The target was the molybdopterin synthase sulfur carrier subunit from Dictyosteliales, or possibly one domain of it: MSNQFKILLFAKVKEVIGKDSIFIDLPLDESTSFNLIRKLKHIYPQISSTLEVSLLAVNQEYISRDQDIKINSNDEIAIIPPVSGG

The starting design was a minibinder of 78 residues: SRNFNFSPEFLKKIKRILYKALKKHPGYFKEIEKLETEKDVRRFAESLGVDPDLFFWFAQKNEKEAKELVKEGIKKLQ

Co-folded model of the target and the binder:
């Protein structure tokens, strides 16, 4: 069926969305970091440009934006924009 | 404001990270020593341009990245 992912938000992304975290659903066979970013851009177009320059971290480790990885529903996933997001 | 416990042990860990990150800036050492509460640490992190929630999140399991946040913050103040 689908996995639900809790996405932690920081800095400018947190300010624009107005929440500390959000929930994203992905089909079980599409639970990957690339599909997560794609869906975030679709649901939240207002942060799409910030997402382009943001880092992704899973379980307190940065993930290369060039590497598509499998993500699990128990992972802590964070969107980390550049420090001068103001 | 994230769902984690700010214990005395975590404060000691935070101070260790801060001393290591700021070892080339010993003028901060008295400020670090005075940190006693989560609110103190939040104000200190903010003074360096560091998001305190992100700093705490990394500090839980990745001291290297927590240190790098502080280094990037202090670099920006120079």
């Amino acid at each position: 069926m689908s996995n639900q992912f809790k996405i932690l938000l920081f800095a400018k992304v947190k300010e624009v969305i107005g929440k500390d975290s959000i929930f994203i659903d992905l089909p079980l066979d599409e639970s990957t970091s690339f599909n997560l970013i794609r869906k975030l851009k679709h649901i939240y177009p207002q942060i799409s440009s910030t997402l382009e320059v943001s880092l992704l971290a899973v379980n307190q480790e940065y993930i290369s934006r060039d590497q598509d990885i499998k993500i699990n529903s128990n992972d802590e996933i964070a969107i980390i924009p550049p420090v001068s997001g103001g | 404001s994230r769902n984690f416990n700010f214990s005395p042990e975590f404060l000691k860990k935070i101070k260790r990270i801060l001393y290591k990150a700021l070892k080339k800036h010993p003028g901060y050492f008295k400020e670090i020593e005075k940190l006693e509460t989560e609110k103190d640490v939040r104000r200190f992190a903010e003074s360096l341009g560091v998001d305190p929630d992100l700093f705490f999140w990394f500090a839980q399991k990745n001291e290297k990245e927590a240190k790098e946040l502080v280094k990037e913050g202090i670099k920006k103040l120079q």

The site combined a nonpolar patch on the target (Leu8, Phe10, Ala57, Ala78 and Ile80) with more polar neighbours, including Lys14, Gln60, Tyr62 and Glu76. The binder covered it mainly with Asp53, Leu54, Trp57 and Phe58 of its fourth helix. All structures and effects on binding described here were computed, and none was measured.

## Step 1: Lys76

The first substitution was lysine 76 to glutamine, in the binder's fifth helix, where the lysine grazed target Val83 and Ser84. Predicted binding was unchanged, and the starting design was retained. The glutamine made similarly faint contact with target Val83, Gly85 and Gly86.

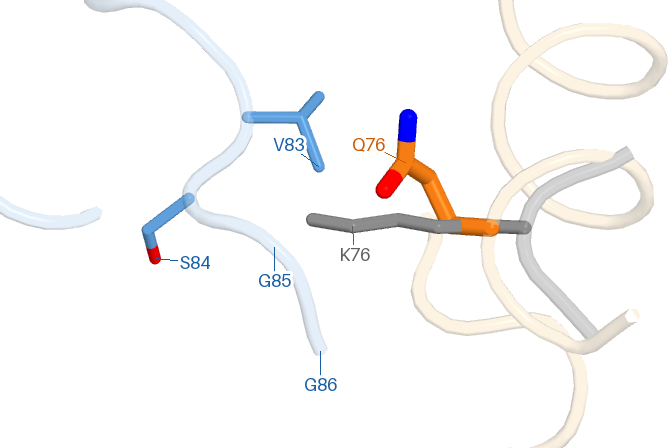
Binder lysine 76 (gray) to glutamine (orange), with target Val83, Ser84, Gly85 and Gly86 in blue. The close-ups each come from a single predicted structure, whose polar contacts are dashed; the text counts only contacts that most of the models share.

## Step 2: Lys61

Binder lysine 61, which lay against target Gln60 from the fourth helix, was changed to glycine. Predicted affinity stayed about the same, so the lysine remained. Glycine hardly reached Gln60, and binder Trp57 lost its backbone hydrogen bond to that residue, suggesting that neither contact was essential.

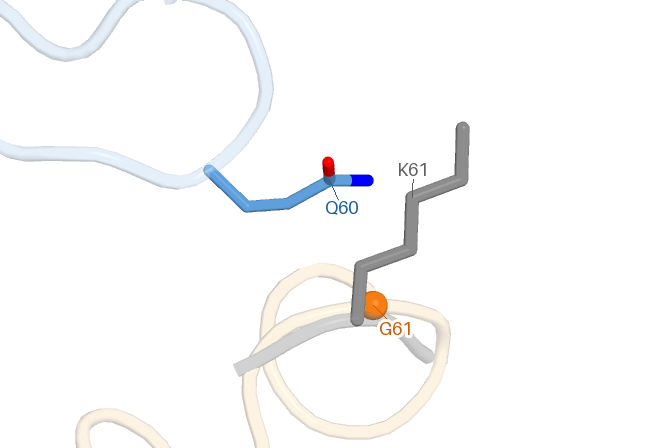
Lysine 61 to glycine, beside target Gln60.

## Step 3: Arg2

Arginine 2, in the binder's N-terminal loop, was changed to phenylalanine. The arginine had hydrogen-bonded to the backbone of target Leu9 and Asp20, touched Phe10 and sat near Lys14. Predicted affinity increased, and the substitution was kept. Phe2 rested on target Leu8, while binder Asp51 gained a salt bridge to target Lys14. Nonpolar packing and relief of repulsion between positive charges may both have helped.

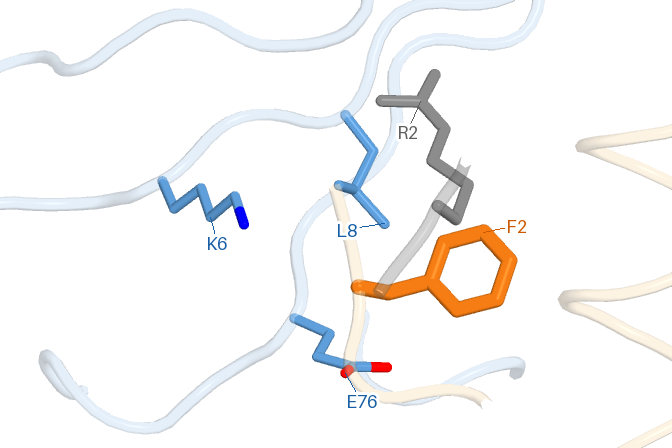
Arginine 2 to phenylalanine, with the old binder laid onto the new pose, near target Lys6, Leu8 and Glu76.

## Step 4: Leu54

Binder leucine 54, in contact with target Phe10 and Ile80, was changed to proline. Predicted binding was weaker, and the leucine stayed. Proline reached only Phe10; binder Phe58 also lost target Ile80, and binder Asp51 lost its bonds to target Ala11 and Lys14. Being shorter and lacking a backbone NH, proline probably filled the space poorly and may have disturbed the fourth helix.

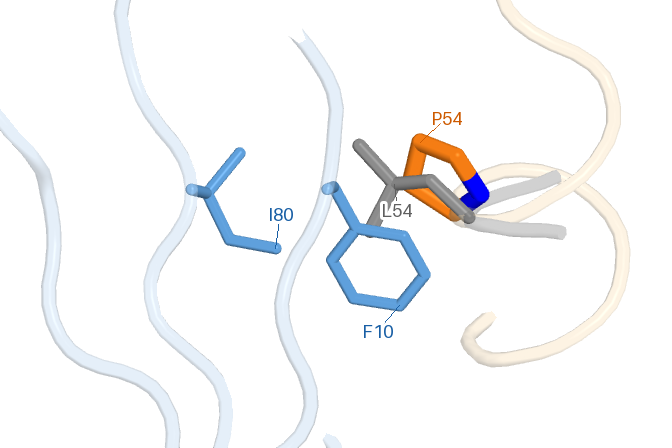
Leucine 54 to proline, with target Phe10 and Ile80.

## Step 5: Lys76

Binder lysine 76 to glutamine was tried again, now that the lysine touched target Val83 and hydrogen-bonded to its backbone. Predicted affinity held level, and the substitution was not adopted. The glutamine had no lasting target contact, so the lysine's interactions apparently counted for little.

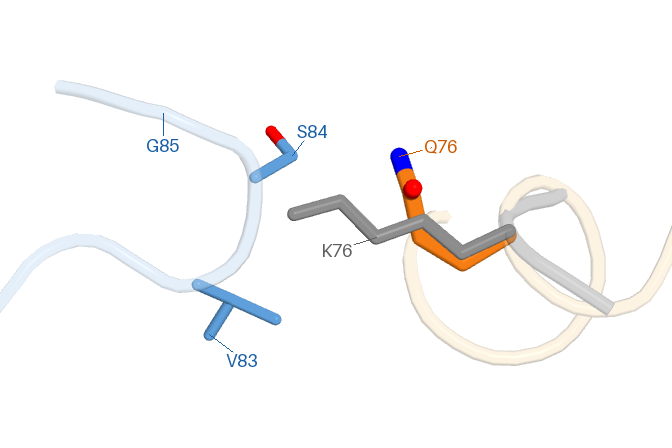
Lysine 76 to glutamine, near target Val83, Ser84 and Gly85.

## Step 6: Val50

Valine 50, a binder loop residue with no consistent target contact, was changed to isoleucine. The variant was expected to be a stronger binder and became the best design so far. Isoleucine did not engage the target either, but binder Ser1 gained a backbone hydrogen bond to target Asp20, and binder Phe2 and Lys76 reached target Phe10 and Gly85, respectively. The larger side chain may have acted indirectly, through the binder's own packing.

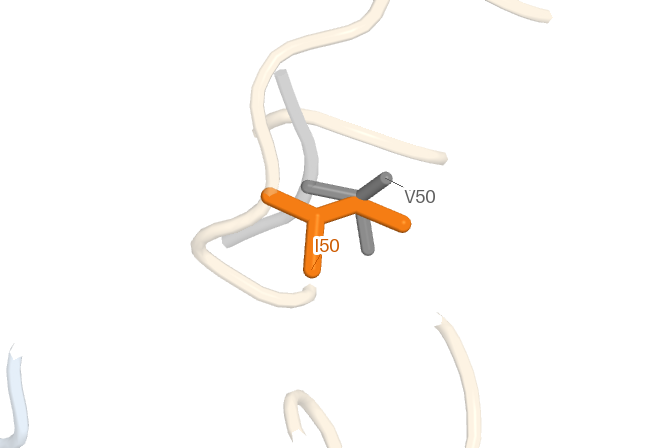
Valine 50 to isoleucine, with no target residue close enough to draw.

## Step 7: Asp53

In the fourth helix, binder aspartate 53 was changed to valine. It had touched target Phe10 and formed a salt bridge with target Lys14. Predicted affinity decreased, and the aspartate was retained. Valine still met Phe10 but could not pair with the lysine, a likely cost. Binder Ser1 and Asp51 also lost hydrogen bonds, and binder Phe2 left Phe10.

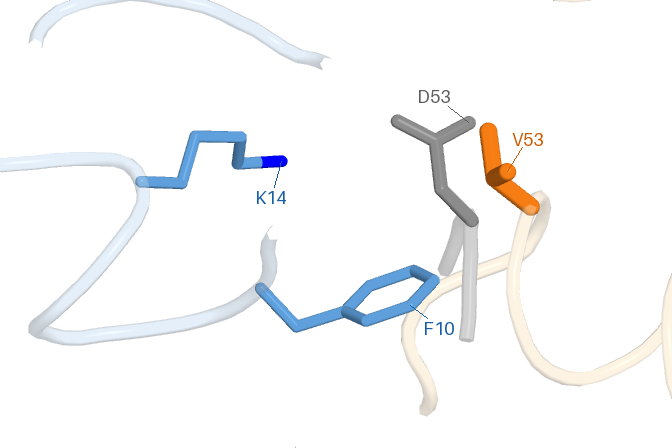
Aspartate 53 to valine, with target Phe10 and Lys14.

## Step 8: Phe58

Binder phenylalanine 58, whose ring lay against target Gln60, Tyr62 and Ile80, was changed to histidine. Predicted binding was greatly reduced, and the variant was dropped. Histidine only brushed target Tyr62, and the contacts of binder Trp57 shifted. The smaller, more polar ring probably could not cover this largely nonpolar surface.

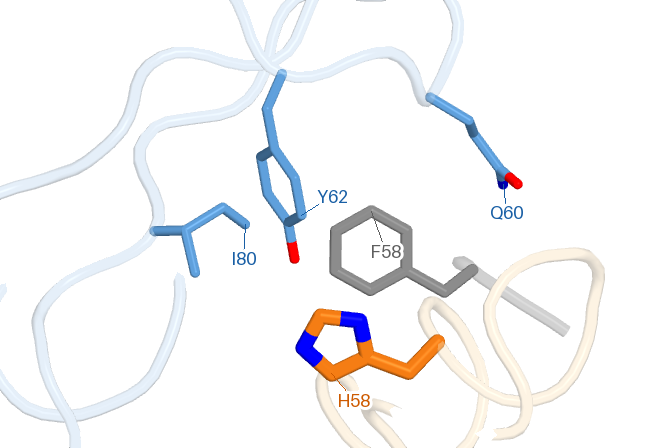
Phenylalanine 58 to histidine, with target Gln60, Tyr62 and Ile80.

## Step 9: Asp51

Binder aspartate 51 was changed to isoleucine. From its loop, it had touched target Phe10 and Ala11, hydrogen-bonded to the Ala11 backbone and paired with Lys14. Predicted affinity decreased sharply, so the aspartate stayed. Isoleucine kept only the Phe10 contact, while binder Trp57 lost its own contact with that ring. Removing both polar interactions was the likely cause.

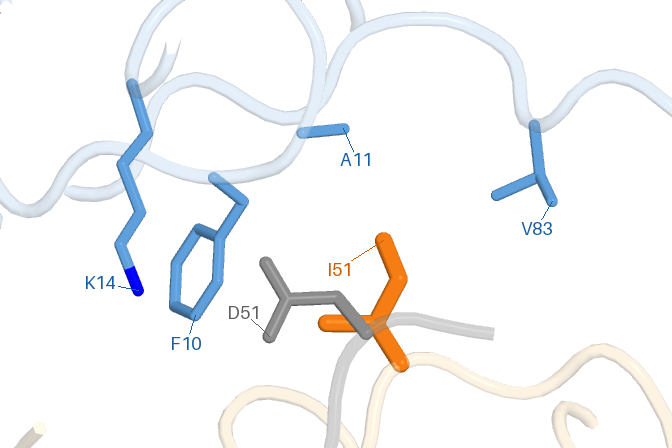
Aspartate 51 to isoleucine, with target Phe10, Ala11, Lys14 and Val83.

## Step 10: Asn62 and Glu72

Two binder substitutions came together: asparagine 62 to tyrosine and glutamate 72 to leucine. The loop asparagine had hydrogen-bonded to the backbone of target Gln60, and the fifth-helix glutamate had grazed target Val83. Predicted binding was unchanged, and neither was kept. The tyrosine preserved the hydrogen bond and leaned on target Gln60 and Tyr62, while the leucine skimmed target Ser84. Contacts gained and lost elsewhere may have balanced out.

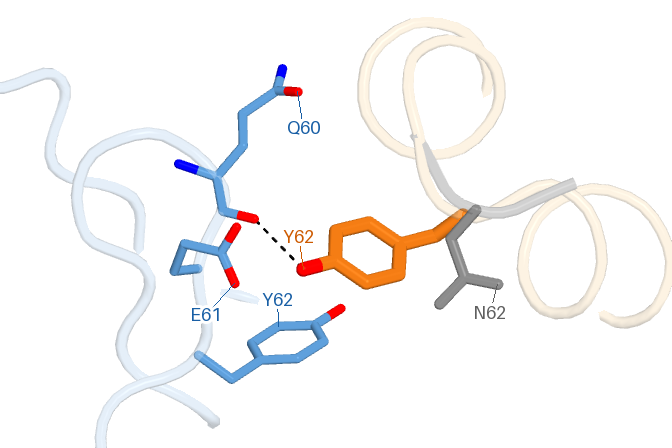
Binder asparagine 62 to tyrosine, with the old binder laid onto the new pose, beside target Gln60, Glu61 and Tyr62.

## Step 11: Ser1 and Trp57

Binder serine 1 and tryptophan 57 were each changed to histidine. The serine had made backbone hydrogen bonds to target Lys6 and Asp20. The tryptophan had spanned target Leu8, Phe10, Ala57, Gln60, Glu76 and Ala78, with hydrogen bonds to Gln60 and Glu76. The variant was expected to be a much weaker binder and was discarded. No reliable bound arrangement emerged. Loss of the broad indole ring was a plausible cause, although neither substitution was tested alone.

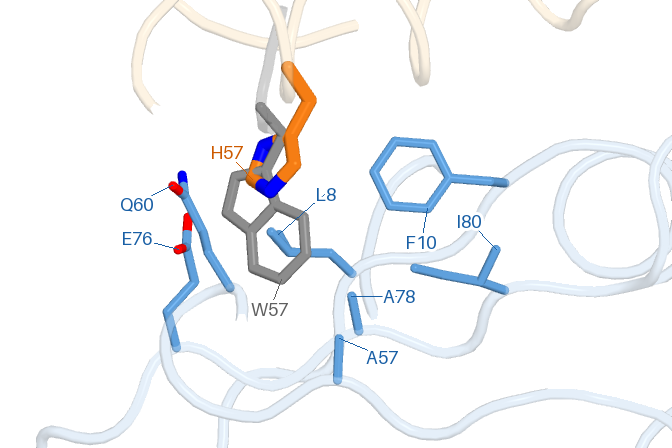
Tryptophan 57 to histidine, with target Leu8, Phe10, Ala57, Gln60, Glu76, Ala78 and Ile80.

## Step 12: Phe2

Binder phenylalanine 2, then resting on target Leu8 and Phe10, was changed to glutamine. Predicted binding was weaker, and the phenylalanine remained. Glutamine found no stable contact, presumably because its polar amide was poorly suited to those two hydrophobic side chains.

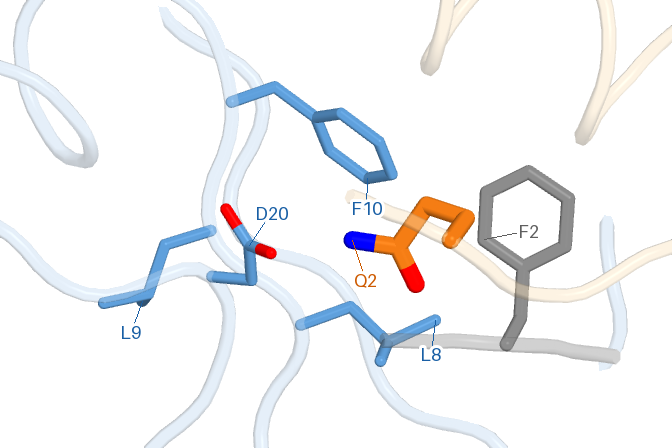
Phenylalanine 2 to glutamine, with the old binder laid onto the new pose, near target Leu8, Leu9, Phe10 and Asp20.

## Step 13: Phe58 and Lys76

This step combined binder phenylalanine 58 to tyrosine with lysine 76 to aspartate. The ring had contacted target Gln60, Tyr62 and Ile80, and the lysine target Gly85. A large decrease in predicted affinity ruled the pair out. The tyrosine kept Tyr62 and Ile80, hydrogen-bonding to the former, but lost Gln60; the aspartate still touched Gly85. Either the added hydroxyl or the reversed charge could have been costly, and the contacts did not settle which.

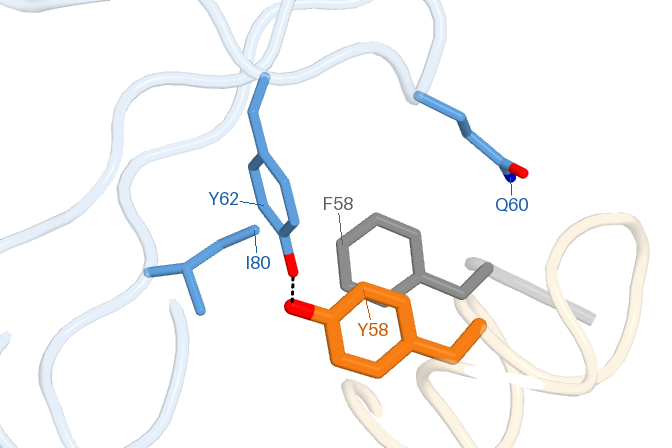
Phenylalanine 58 to tyrosine, with target Gln60, Tyr62 and Ile80.

## Step 14: Phe2 and Asn62

Binder phenylalanine 2 to asparagine was paired with asparagine 62 to serine. The former had covered target Leu8 and Phe10, and the latter had hydrogen-bonded to the target's Gln60 backbone. Predicted binding was much weaker, and both were rejected. Asn2 made no persistent contact, Ser62 touched Gln60 without the hydrogen bond, and binder Trp57 lost its backbone bond there too. Both substitutions may have contributed.

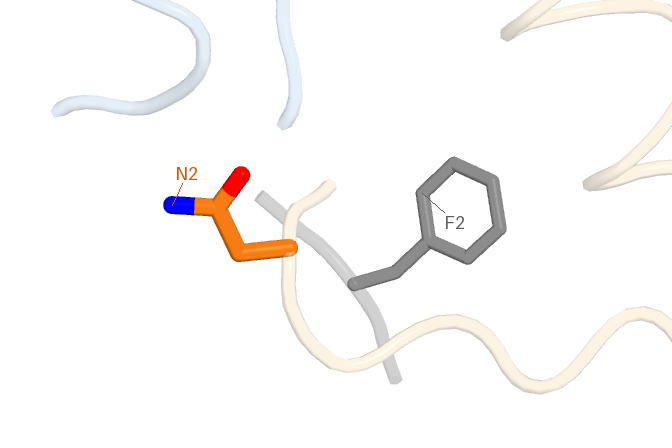
Phenylalanine 2 to asparagine, with the old binder laid onto the new pose and no target residue near enough to draw.

## Step 15: Asp53 and Leu54

Binder aspartate 53 was changed to glutamate, and leucine 54 to lysine. Both had touched target Phe10, with the aspartate also pairing with target Lys14 and the leucine reaching target Ile80. Predicted affinity decreased steeply, and the pair was not carried forward. The new residues retained that packing, but the salt bridge and several contacts elsewhere disappeared. A misplaced carboxylate, a charge on nonpolar surface, or both could explain the result.

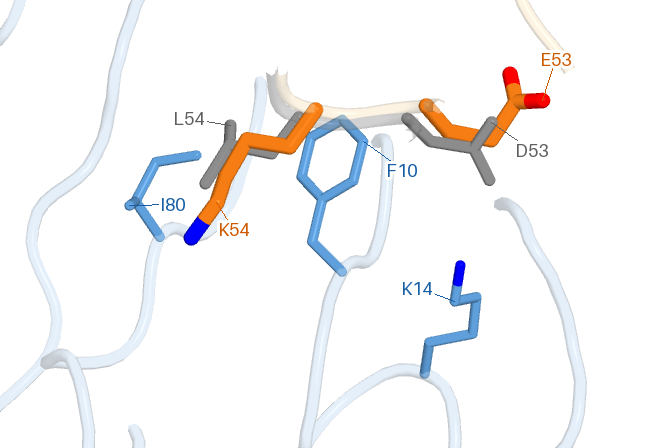
Aspartate 53 to glutamate and leucine 54 to lysine, with target Phe10, Lys14 and Ile80.

## Step 16: Asp51

Binder aspartate 51, which touched target Phe10 and bonded to Ala11 and Lys14, was changed to serine. Predicted binding was reduced, leaving the best design so far in place. Serine only skimmed Phe10 and Ala11 and formed neither bond. Together with the isoleucine result, this suggested that the carboxylate mattered and that polarity alone was insufficient.

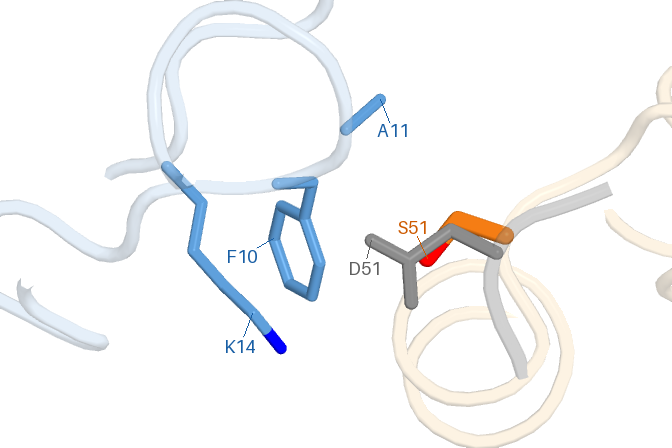
Aspartate 51 to serine, with target Phe10, Ala11 and Lys14.

## Step 17: Phe2

Binder phenylalanine 2, lying against target Leu8 and Phe10, was changed back to arginine. The variant was expected to be a weaker binder and was set aside. Arginine hydrogen-bonded to the backbone of target Asp20, which apparently did not compensate for the lost nonpolar packing.

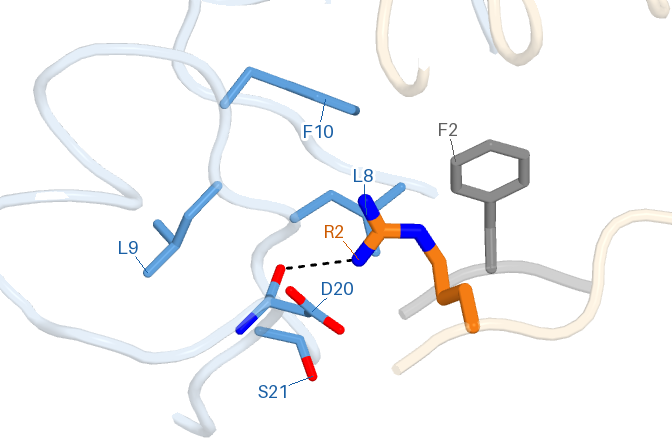
Phenylalanine 2 to arginine, with the old binder laid onto the new pose, near target Leu8, Leu9, Phe10, Asp20 and Ser21.

## Step 18: Leu69

In the fifth helix, binder leucine 69, which lightly touched target Val83, was changed to alanine. Predicted binding was far weaker, and the leucine was kept. Alanine had no regular target contact, but so small a loss did not explain the outcome. The leucine may have supported the binder's own fold.

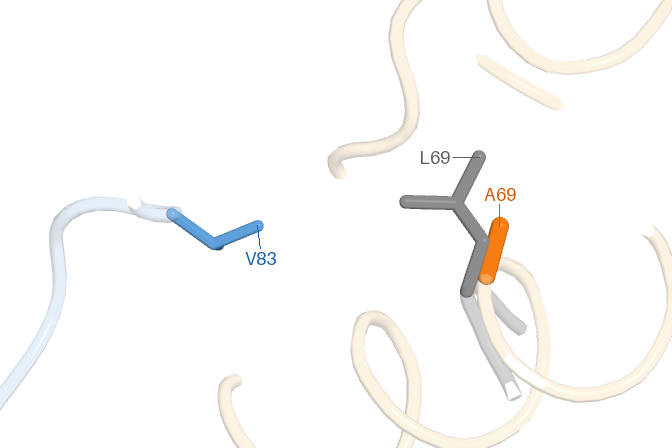
Leucine 69 to alanine, beside target Val83.

## Step 19: Lys67 and Lys76

Lysine 67 to glutamate and lysine 76 to glutamine were combined in the binder's fifth helix. Lys67 had made no sustained target contact, while Lys76 had rested on target Gly85. Predicted binding was improved, and both were kept. Glu67 likewise stayed clear of the target, and Gln76 lay against target Val83. The glutamine alone had been neutral in earlier designs, hinting at a role for Glu67, but neither was isolated in this background.

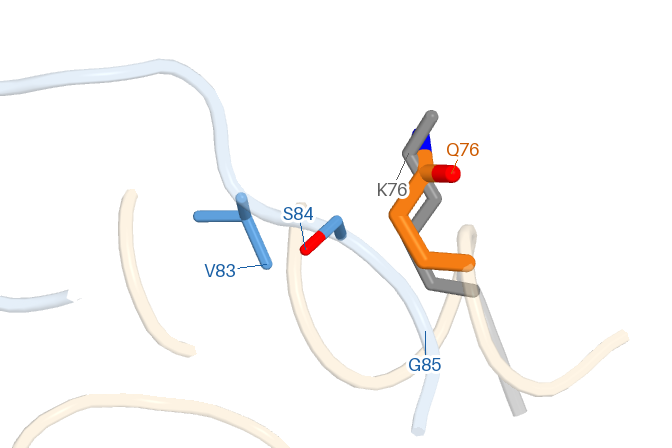
Lysine 76 to glutamine, with target Val83, Ser84 and Gly85.

## What the predictions favored

The best design overall came from step 19: SFNFNFSPEFLKKIKRILYKALKKHPGYFKEIEKLETEKDVRRFAESLGIDPDLFFWFAQKNEKEAEELVKEGIKQLQ

It carried arginine 2 to phenylalanine, valine 50 to isoleucine, lysine 67 to glutamate and lysine 76 to glutamine. Its predicted binding was far stronger than that of the starting design, and its interface was modelled with confidence.

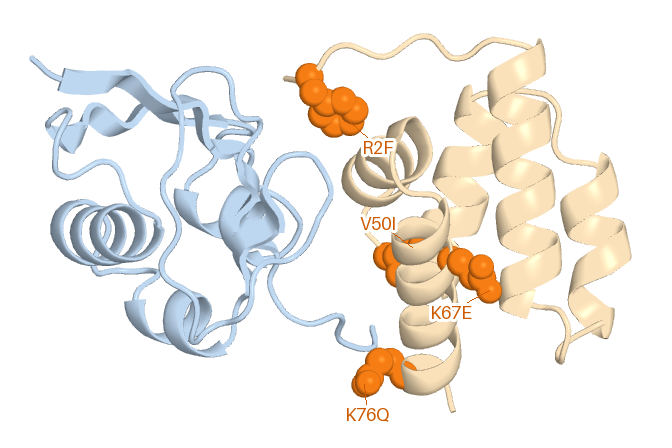
The final complex, with the target pale blue, the binder pale orange and side chains that differ from the start as orange spheres.

The predictions favored a hydrophobic centre on the binder's fourth helix: Leu54 against target Phe10 and Ile80, Trp57 across the patch around target Leu8, Ala57 and Ala78, and Phe58 against target Gln60, Tyr62 and Ile80. The case for Trp57 rested on its contacts and one double substitution. At binder position 2, they preferred phenylalanine, covering target Leu8 and Phe10, to arginine or glutamine.

Beside this centre, they favored short acidic side chains at binder positions 51 and 53, both paired with target Lys14, with Asp51 also bonding to the target's Ala11 backbone. Bulky aliphatic residues at binder positions 50 and 69 were preferred despite little or no target contact, whereas positions 61, 62, 72 and 76 tolerated at least some change.

The changes to avoid, on these predictions, were removing either carboxylate near target Lys14, putting proline at binder position 54, shortening binder Leu69, and replacing the interface aromatics with smaller or more polar side chains.